Side-chain edits in a minibinder designed against a phage tail terminator protein

Target, a phage tail terminator protein (possibly a single domain of it): MEQNKALRSGVLAHLTENLPGNLFKTSLDDWRIVSVEETPLLMVYLEDGELDSQYMESGEKYSGVLQVSIYLGTGTTDALLDEMGEQIKLAMPVAHRIEGLATLYRRGFRYERSEDGVYRALHLNHIYRLE

Starting minibinder, 94 residues: QSLRSRRVPVNPADLGPEYADAQVNVDLYRDSDGNLAAFVFIHSKAAPKATLENIRRLLRARGYELSDDDIDLDVYKADDGVPVVQLDGVVRPQ

Computed backbone of the complex, before any changes:
Amino acid sequence: MEQNKALRSGVLAHLTENLPGNLFKTSLDDWRIVSVEETPLLMVYLEDGELDSQYMESGEKYSGVLQVSIYLGTGTTDALLDEMGEQIKLAMPVAHRIEGLATLYRRGFRYERSEDGVYRALHLNHIYRLE
Amino acid sequence: QSLRSRRVPVNPADLGPEYADAQVNVDLYRDSDGNLAAFVFIHSKAAPKATLENIRRLLRARGYELSDDDIDLDVYKADDGVPVVQLDGVVRPQ
């Protein structure tokens, strides 16, 4: 789907342009399994609405769900995740428009620690409307 | 295709003077029944005070009349602590 690729690439390009250049070792505009050696890692990816039914309750209000995720290794802290998350929120305010592409509406966040303890993550969850 | 939308430029002050600095988005789209619909997003400390008549005035300023039927109104607090009011509703050109 060309539109979905353009959206992921456009959001990552915006973040890359508006974040400190050394904040992330790896930046991805597609979901994949990642290793701790790639952290600090930024990932922009699309999800369908099944992950959180509250965002899909009207079914047709939004085009879909976009995640902006930070992954860090185990030698790091939630305070570092928080600092990096605030940088992303400054670069992408709660209702951020990429002209000709979409408006992204940040709805929340979720911390994640892997069951094996090798990474921690912060996921910033967005609903979006394509233009 | 039905999920694509068109941004309609609006003046937030059409909601009222307390909204002049608010972020207000209006998008037009086709719903699953093929009706022309508006998505209205208001992000402001004043958002919980926005009445349906305020939103009708905003839409009328752009040439759209909001139907009385099938209005979906959500009120919540964004993760920045600032309130949001969202509305979806069927509209027609005037």

The starting binder lays its β-strands against a target surface that includes Tyr62, Val94, Ala95 and Tyr105, along with the basic residues Arg106, Arg107 and Arg129. Binder loops extend the contact, with the N-terminal one reaching the target's C-terminal Leu130 and Glu131. All structures and binding outcomes here come from computed predictions of the interface, and none has been checked by experiment. Each variant is made from, and compared with, the current lead, which is initially the starting design.

S5R replaces Ser5 in the binder's N-terminal loop, where both its backbone and its side chain hydrogen-bond to the backbone of target Leu130. The variant's affinity for the target is estimated to be far lower than that of the current lead. No reliable binding pose emerges, so the arginine's contacts are unknown. A long side chain may not fit where serine approaches the target backbone so closely. The edit is dropped.

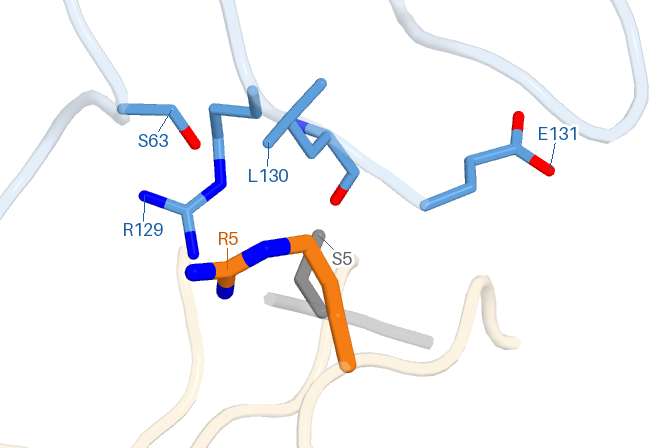
S5R overlaid on the earlier pose near target Arg129, Leu130 and Glu131, with the old side chain in gray, the new one in orange and target residues in blue. Here and below, any dashes link polar atoms that lie close in one sampled model; some don't hold up in repeat predictions, and the text doesn't count them.

S5V puts a small, branched hydrophobic residue in place of the same serine that bonds to target Leu130. Against the current lead, S5V likely loses heavily on predicted binding. The binder again cannot be placed with confidence. Valine and arginine both add bulk and remove the hydroxyl, and either change could be responsible. Ser5 stays.

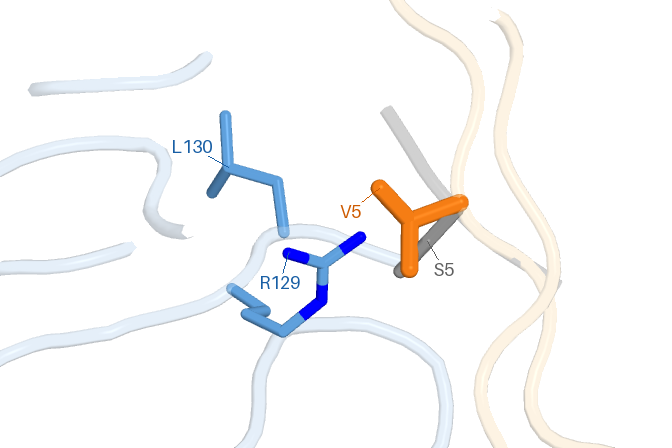
S5V overlaid on the earlier pose, beside target Arg129 and Leu130.

Q86M changes Gln86 on the binder's fifth strand, which hydrogen-bonds to target Tyr62. Per the model, Q86M probably boosts affinity for the target. Met86 rests against target Tyr105 and the pose shifts: binder Ser5 and Tyr29 come to lie against target Tyr62, while Ser5 gives up its backbone pairing with target Leu130. A flexible nonpolar side chain plausibly suits this aromatic surface better than an amide, although the shift may also contribute. This variant becomes the current lead.

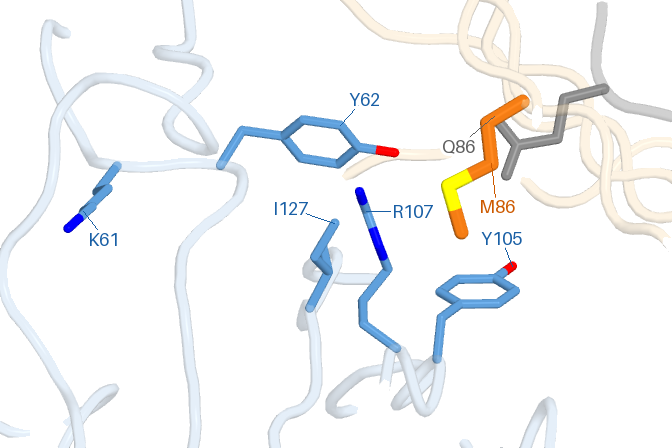
Q86M with target Tyr62, Tyr105, Arg107 and Ile127.

F39I alters Phe39 on the binder's second strand, whose ring lies against target Tyr105 and Arg129. The variant's affinity is estimated to be much lower than that of the current lead. The prediction yields no dependable arrangement of the two chains. Isoleucine is hydrophobic too, but it presumably cannot replace a flat ring against a tyrosine and an arginine. Phe39 is retained.

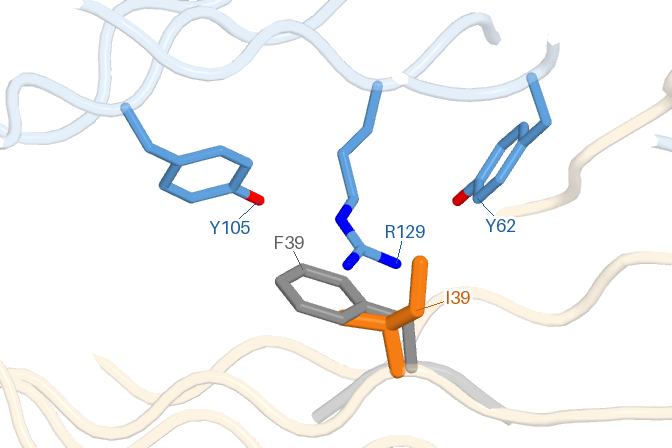
F39I superimposed on the earlier pose, with target Tyr62, Tyr105 and Arg129.

R7Q removes the charge of binder loop residue Arg7, which hydrogen-bonds to target Thr103 and sits near the similarly charged target Arg97. Against the current lead, R7Q likely loses on modelled binding. Gln7 keeps the bond to Thr103, but the binder moves, separating its Ser5 and Tyr29 from target Tyr62 while forming other contacts. The rearrangement may cost more than the relief of charge repulsion returns. The edit is not kept.

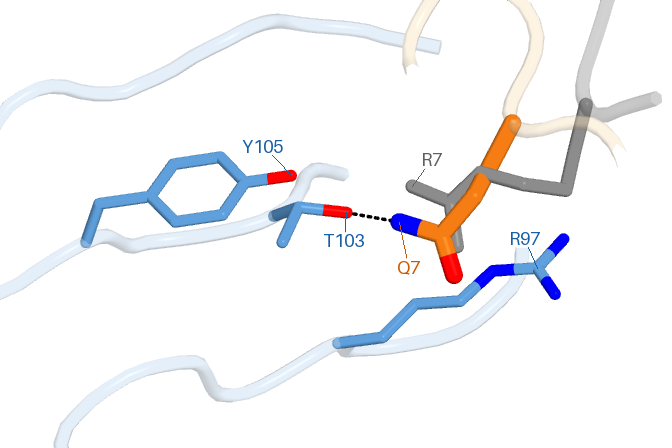
R7Q with target Arg97, Thr103 and Tyr105.

D74W replaces Asp74 on the binder's fourth strand, which in the current lead forms a salt bridge with target Arg107. Per the model, D74W probably lowers affinity sharply. The complex is too uncertain for contacts to be assigned. Loss of the charge pair and the bulk of the indole are both plausible causes, and this variant cannot separate them. Asp74 remains.

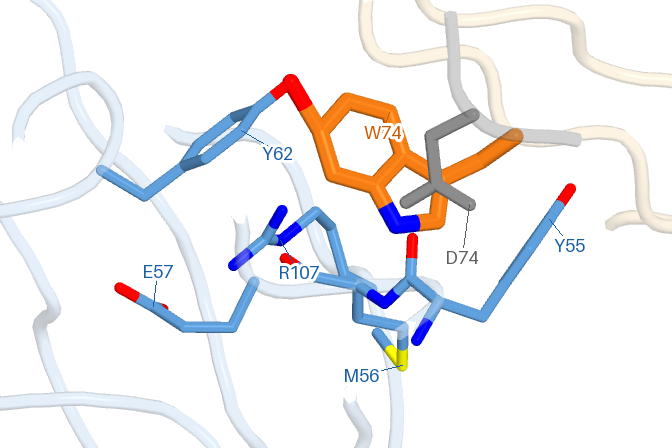
D74W with target Tyr55, Glu57, Tyr62 and Arg107.

Y29E introduces an acid on the binder's first strand, where Tyr29 leans on target Tyr62. The variant's affinity is estimated to fall far below that of the current lead. Glu29 forms a salt bridge with target Arg129, but neither it nor binder Ser5 now packs against Tyr62. The new charge pair appears to be a poor exchange for aromatic packing, and the lead is unchanged.

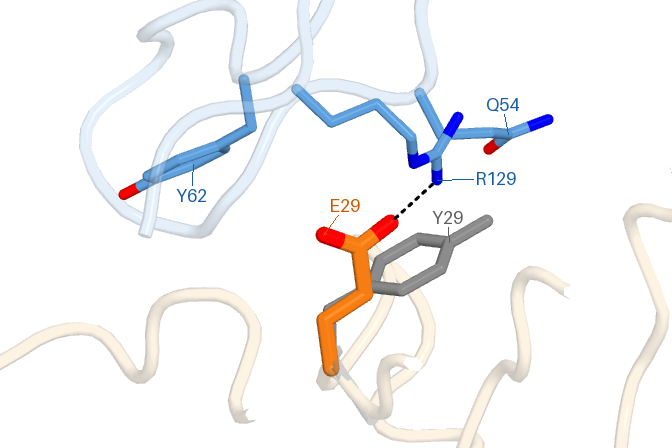
Y29E with target Gln54, Tyr62 and Arg129.

N25D turns the amide of binder Asn25, a first-strand residue hydrogen-bonded to target Tyr105, into a carboxylate. Against the current lead, N25D likely loses by a wide margin on computed binding. Asp25 keeps the bond and also packs against Tyr105, so its own contacts do not explain the result. Elsewhere, target Arg129 switches its salt bridge from binder Asp88 to Asp27, and backbone bonds to target Tyr55 and Glu57 disappear. Shielding a new charge from water may also be costly. The edit is discarded.

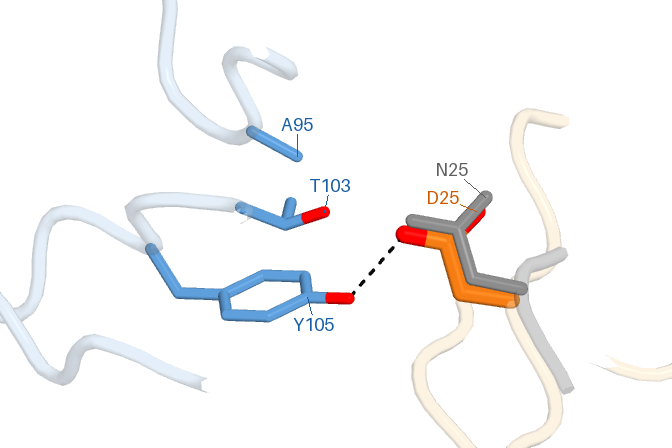
N25D with target Ala95, Thr103 and Tyr105.

D31V changes Asp31, at the end of the binder's first strand, whose backbone hydrogen-bonds to that of target Glu57. Per the model, D31V probably leaves affinity about the same. Val31 contacts target Gln54 instead, while binder Arg30 meets Glu57 and binder Arg4 forms a salt bridge with target Glu60. Gains and losses along this target loop seem to cancel, and the lead keeps Asp31.

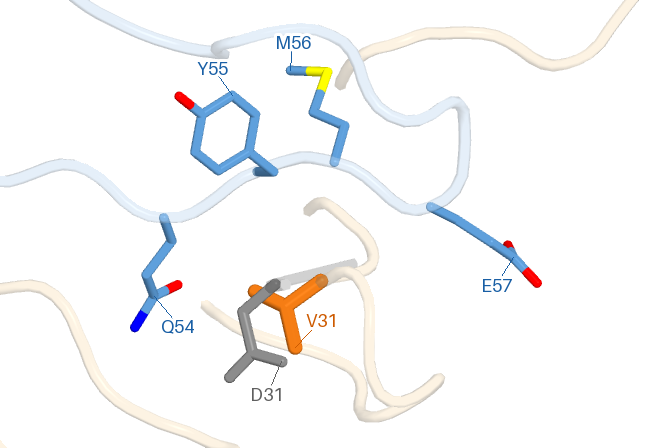
D31V with target Gln54, Tyr55, Met56 and Glu57.

F39Y adds a hydroxyl to the binder ring that contacts target Tyr105 and Arg129. The variant's affinity is estimated to be far lower than that of the current lead. Tyr39 touches the same residues, and although the backbone bond from binder Asp31 to target Glu57 is lost, D31V lost it without evident penalty. The contacts thus offer little explanation. Taken with F39I, the result suggests a position that needs a ring but cannot accommodate a polar tip. Phe39 stays.

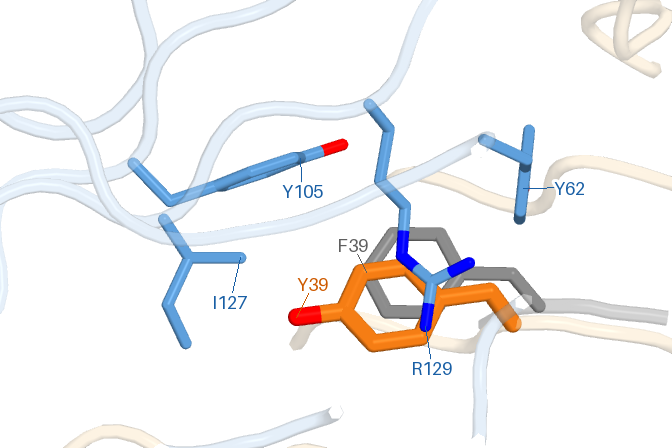
F39Y with target Tyr62, Tyr105, Ile127 and Arg129.

S32E replaces binder loop residue Ser32, which lies against target Tyr55 and shares a backbone hydrogen bond with it. Against the current lead, S32E likely loses on predicted binding. The pose shifts, leaving Glu32 only grazing target Ser58, Gly59 and Glu60. A longer, acidic side chain may be unwelcome beside a target loop that already carries Glu57 and Glu60. The edit is set aside.

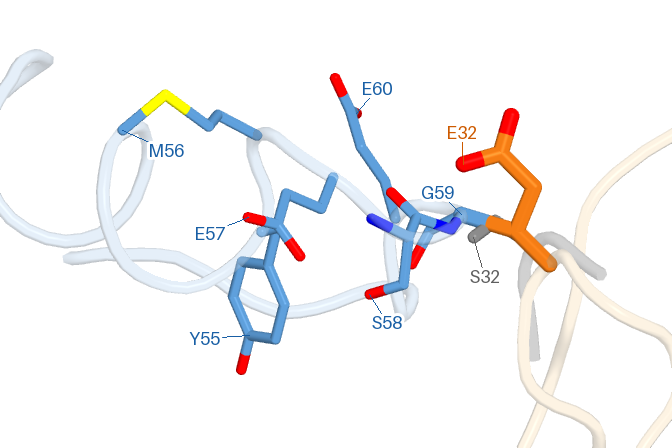
S32E with the target residues from Tyr55 to Glu60.

D27P places proline in the binder's first strand, where Asp27 makes only marginal contact with target Tyr62 and Tyr105. Per the model, D27P probably reduces affinity greatly. No trustworthy pose is obtained. Proline lacks a backbone amide hydrogen and restricts the chain's geometry, so it may distort the strand that presents binder Asn25 and Tyr29. Asp27 is retained.

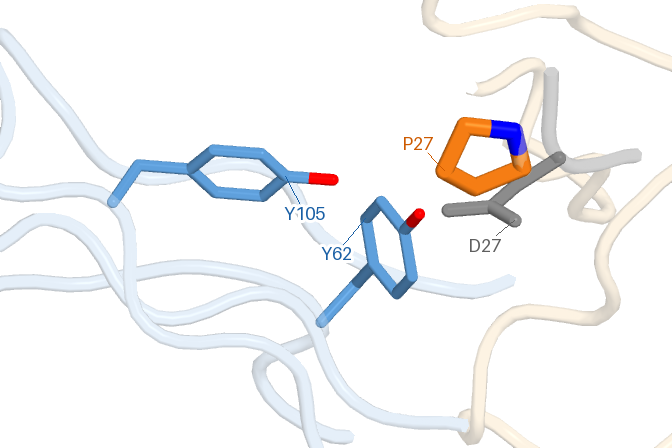
D27P overlaid on the earlier pose, with target Tyr62 and Tyr105.

D79Y replaces Asp79, in the loop between the binder's fourth and fifth strands, which forms salt bridges with target Lys89 and Arg106. The variant's affinity is estimated to be far higher than that of the current lead. Tyr79 settles among target Lys89, Arg106, Gly108, Phe109, Leu124 and His126, hydrogen-bonds to His126, and pairs its backbone with that of target Arg107. Binder Asp80 takes over the salt bridge to Arg106, and binder Ala78 also contacts that arginine. The ring apparently fills a partly hydrophobic pocket while its neighbor preserves charge pairing. This variant, carrying Q86M and D79Y, becomes the current lead.

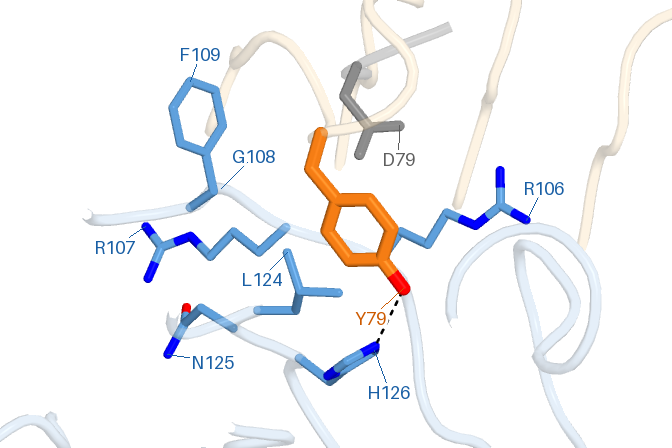
D79Y with target Arg106, Arg107, Phe109, Leu124 and His126.

Y79T substitutes a short hydroxyl-bearing residue for binder Tyr79, which reaches target Leu124 and His126 in that pocket. Against the current lead, Y79T likely loses a great deal of modelled binding. Thr79 touches only target Gly108 and Phe109 and makes neither of the tyrosine's hydrogen bonds. Threonine is probably too short to fill the space or bring its hydroxyl to His126. Tyr79 is kept.

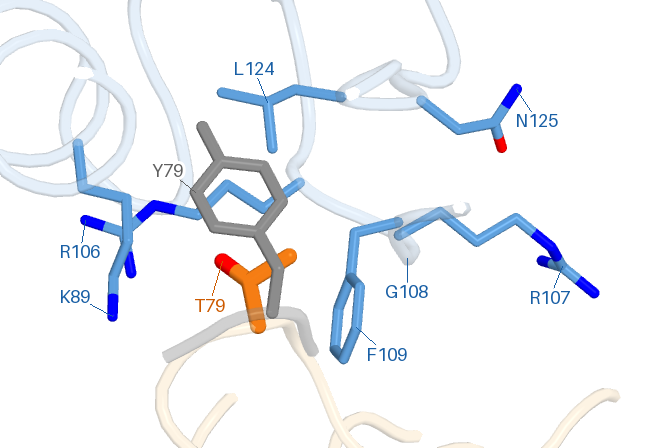
Y79T with target Lys89, Gly108, Phe109 and Leu124.

Y79H exchanges the same pocket-filling tyrosine, bonded to target His126, for a smaller, more polar ring. Per the model, Y79H probably lowers affinity by a large margin. His79 retains the backbone bond to target Arg107 and contact with target Arg106 and Phe109, but no longer engages Leu124 or His126. Across aspartate, threonine and histidine, the shared shortfall seems to be reach and nonpolar surface. The lead is unchanged.

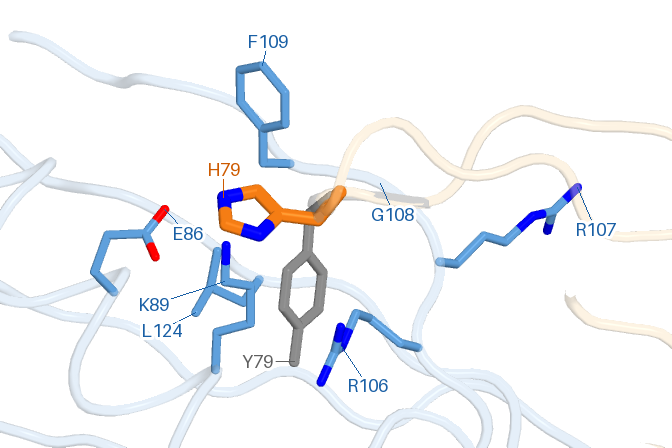
Y79H with target Arg106, Arg107, Phe109 and Leu124.

S5Y puts an aromatic residue at binder Ser5, which in the current lead rests against target Glu131. The variant's affinity is estimated to be much lower than that of the current lead. The binder's position on the target is left unresolved. Tyrosine has a hydroxyl, but like arginine and valine it is larger than serine, so limited room is the simplest inference for all three. The edit is dropped.

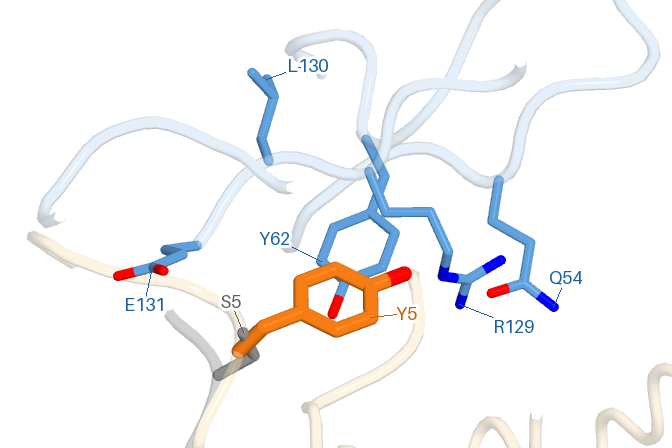
S5Y superimposed on the earlier pose, with target Tyr62, Arg129, Leu130 and Glu131.

D80Q neutralizes and lengthens binder loop residue Asp80, which lies against target Arg106 and forms a salt bridge with it. Against the current lead, D80Q likely loses heavily on computed binding. The model finds no convincing bound arrangement. With tyrosine at position 79, Asp80 is the binder's only salt-bridge partner for Arg106, and that pairing may help hold the loop over the pocket. Asp80 stays.

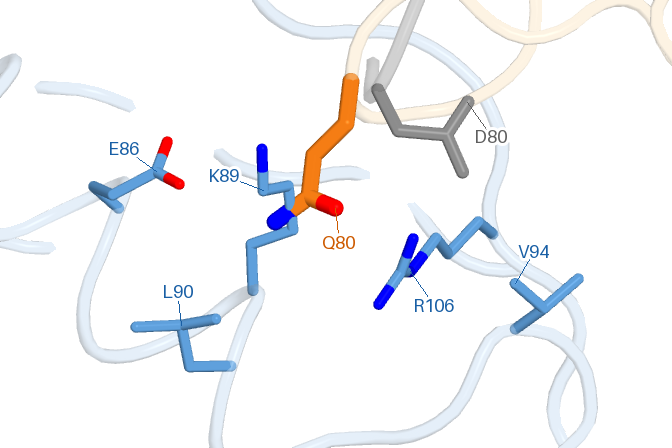
D80Q overlaid on the earlier pose, with target Lys89, Val94 and Arg106.

The best design overall carries Q86M and D79Y. Its interface is modelled with confidence, and it is predicted to bind far better than the starting design.

Final sequence: QSLRSRRVPVNPADLGPEYADAQVNVDLYRDSDGNLAAFVFIHSKAAPKATLENIRRLLRARGYELSDDDIDLDVYKAYDGVPVVMLDGVVRPQ

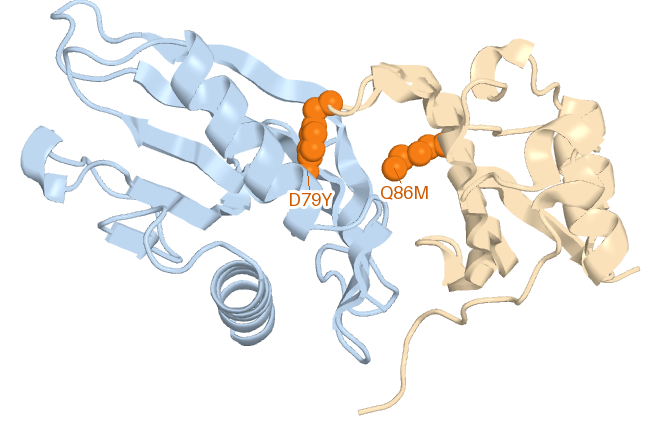
The final complex, with the target in pale blue, the binder in pale orange and the side chains that differ from the start as orange spheres.

The predictions favor a binder that covers the target's aromatic surface with nonpolar side chains: phenylalanine at position 39 and methionine at 86 against target Tyr105, and tyrosine at 29 against target Tyr62. Neutral asparagine at 25 is preferred to aspartate as a hydrogen-bond partner for Tyr105. The largest predicted gain comes from tyrosine at 79, which reaches target Phe109, Leu124 and His126. Aspartates at 74 and 80 are favored opposite target Arg107 and Arg106. Binder Phe41, His43, Tyr76 and Asp88 also contact the target, but their preferences are untested.

The predictions also favor keeping serine at binder positions 5 and 32 and arginine at 7, while position 31 tolerates valine. They argue against added bulk at 5, proline within the first strand at 27, isoleucine or tyrosine at 39, and smaller residues at 79. New acids at 25, 29 and 32 are all disfavored despite the target's nearby arginines, so negative charge is expected to help only at particular positions.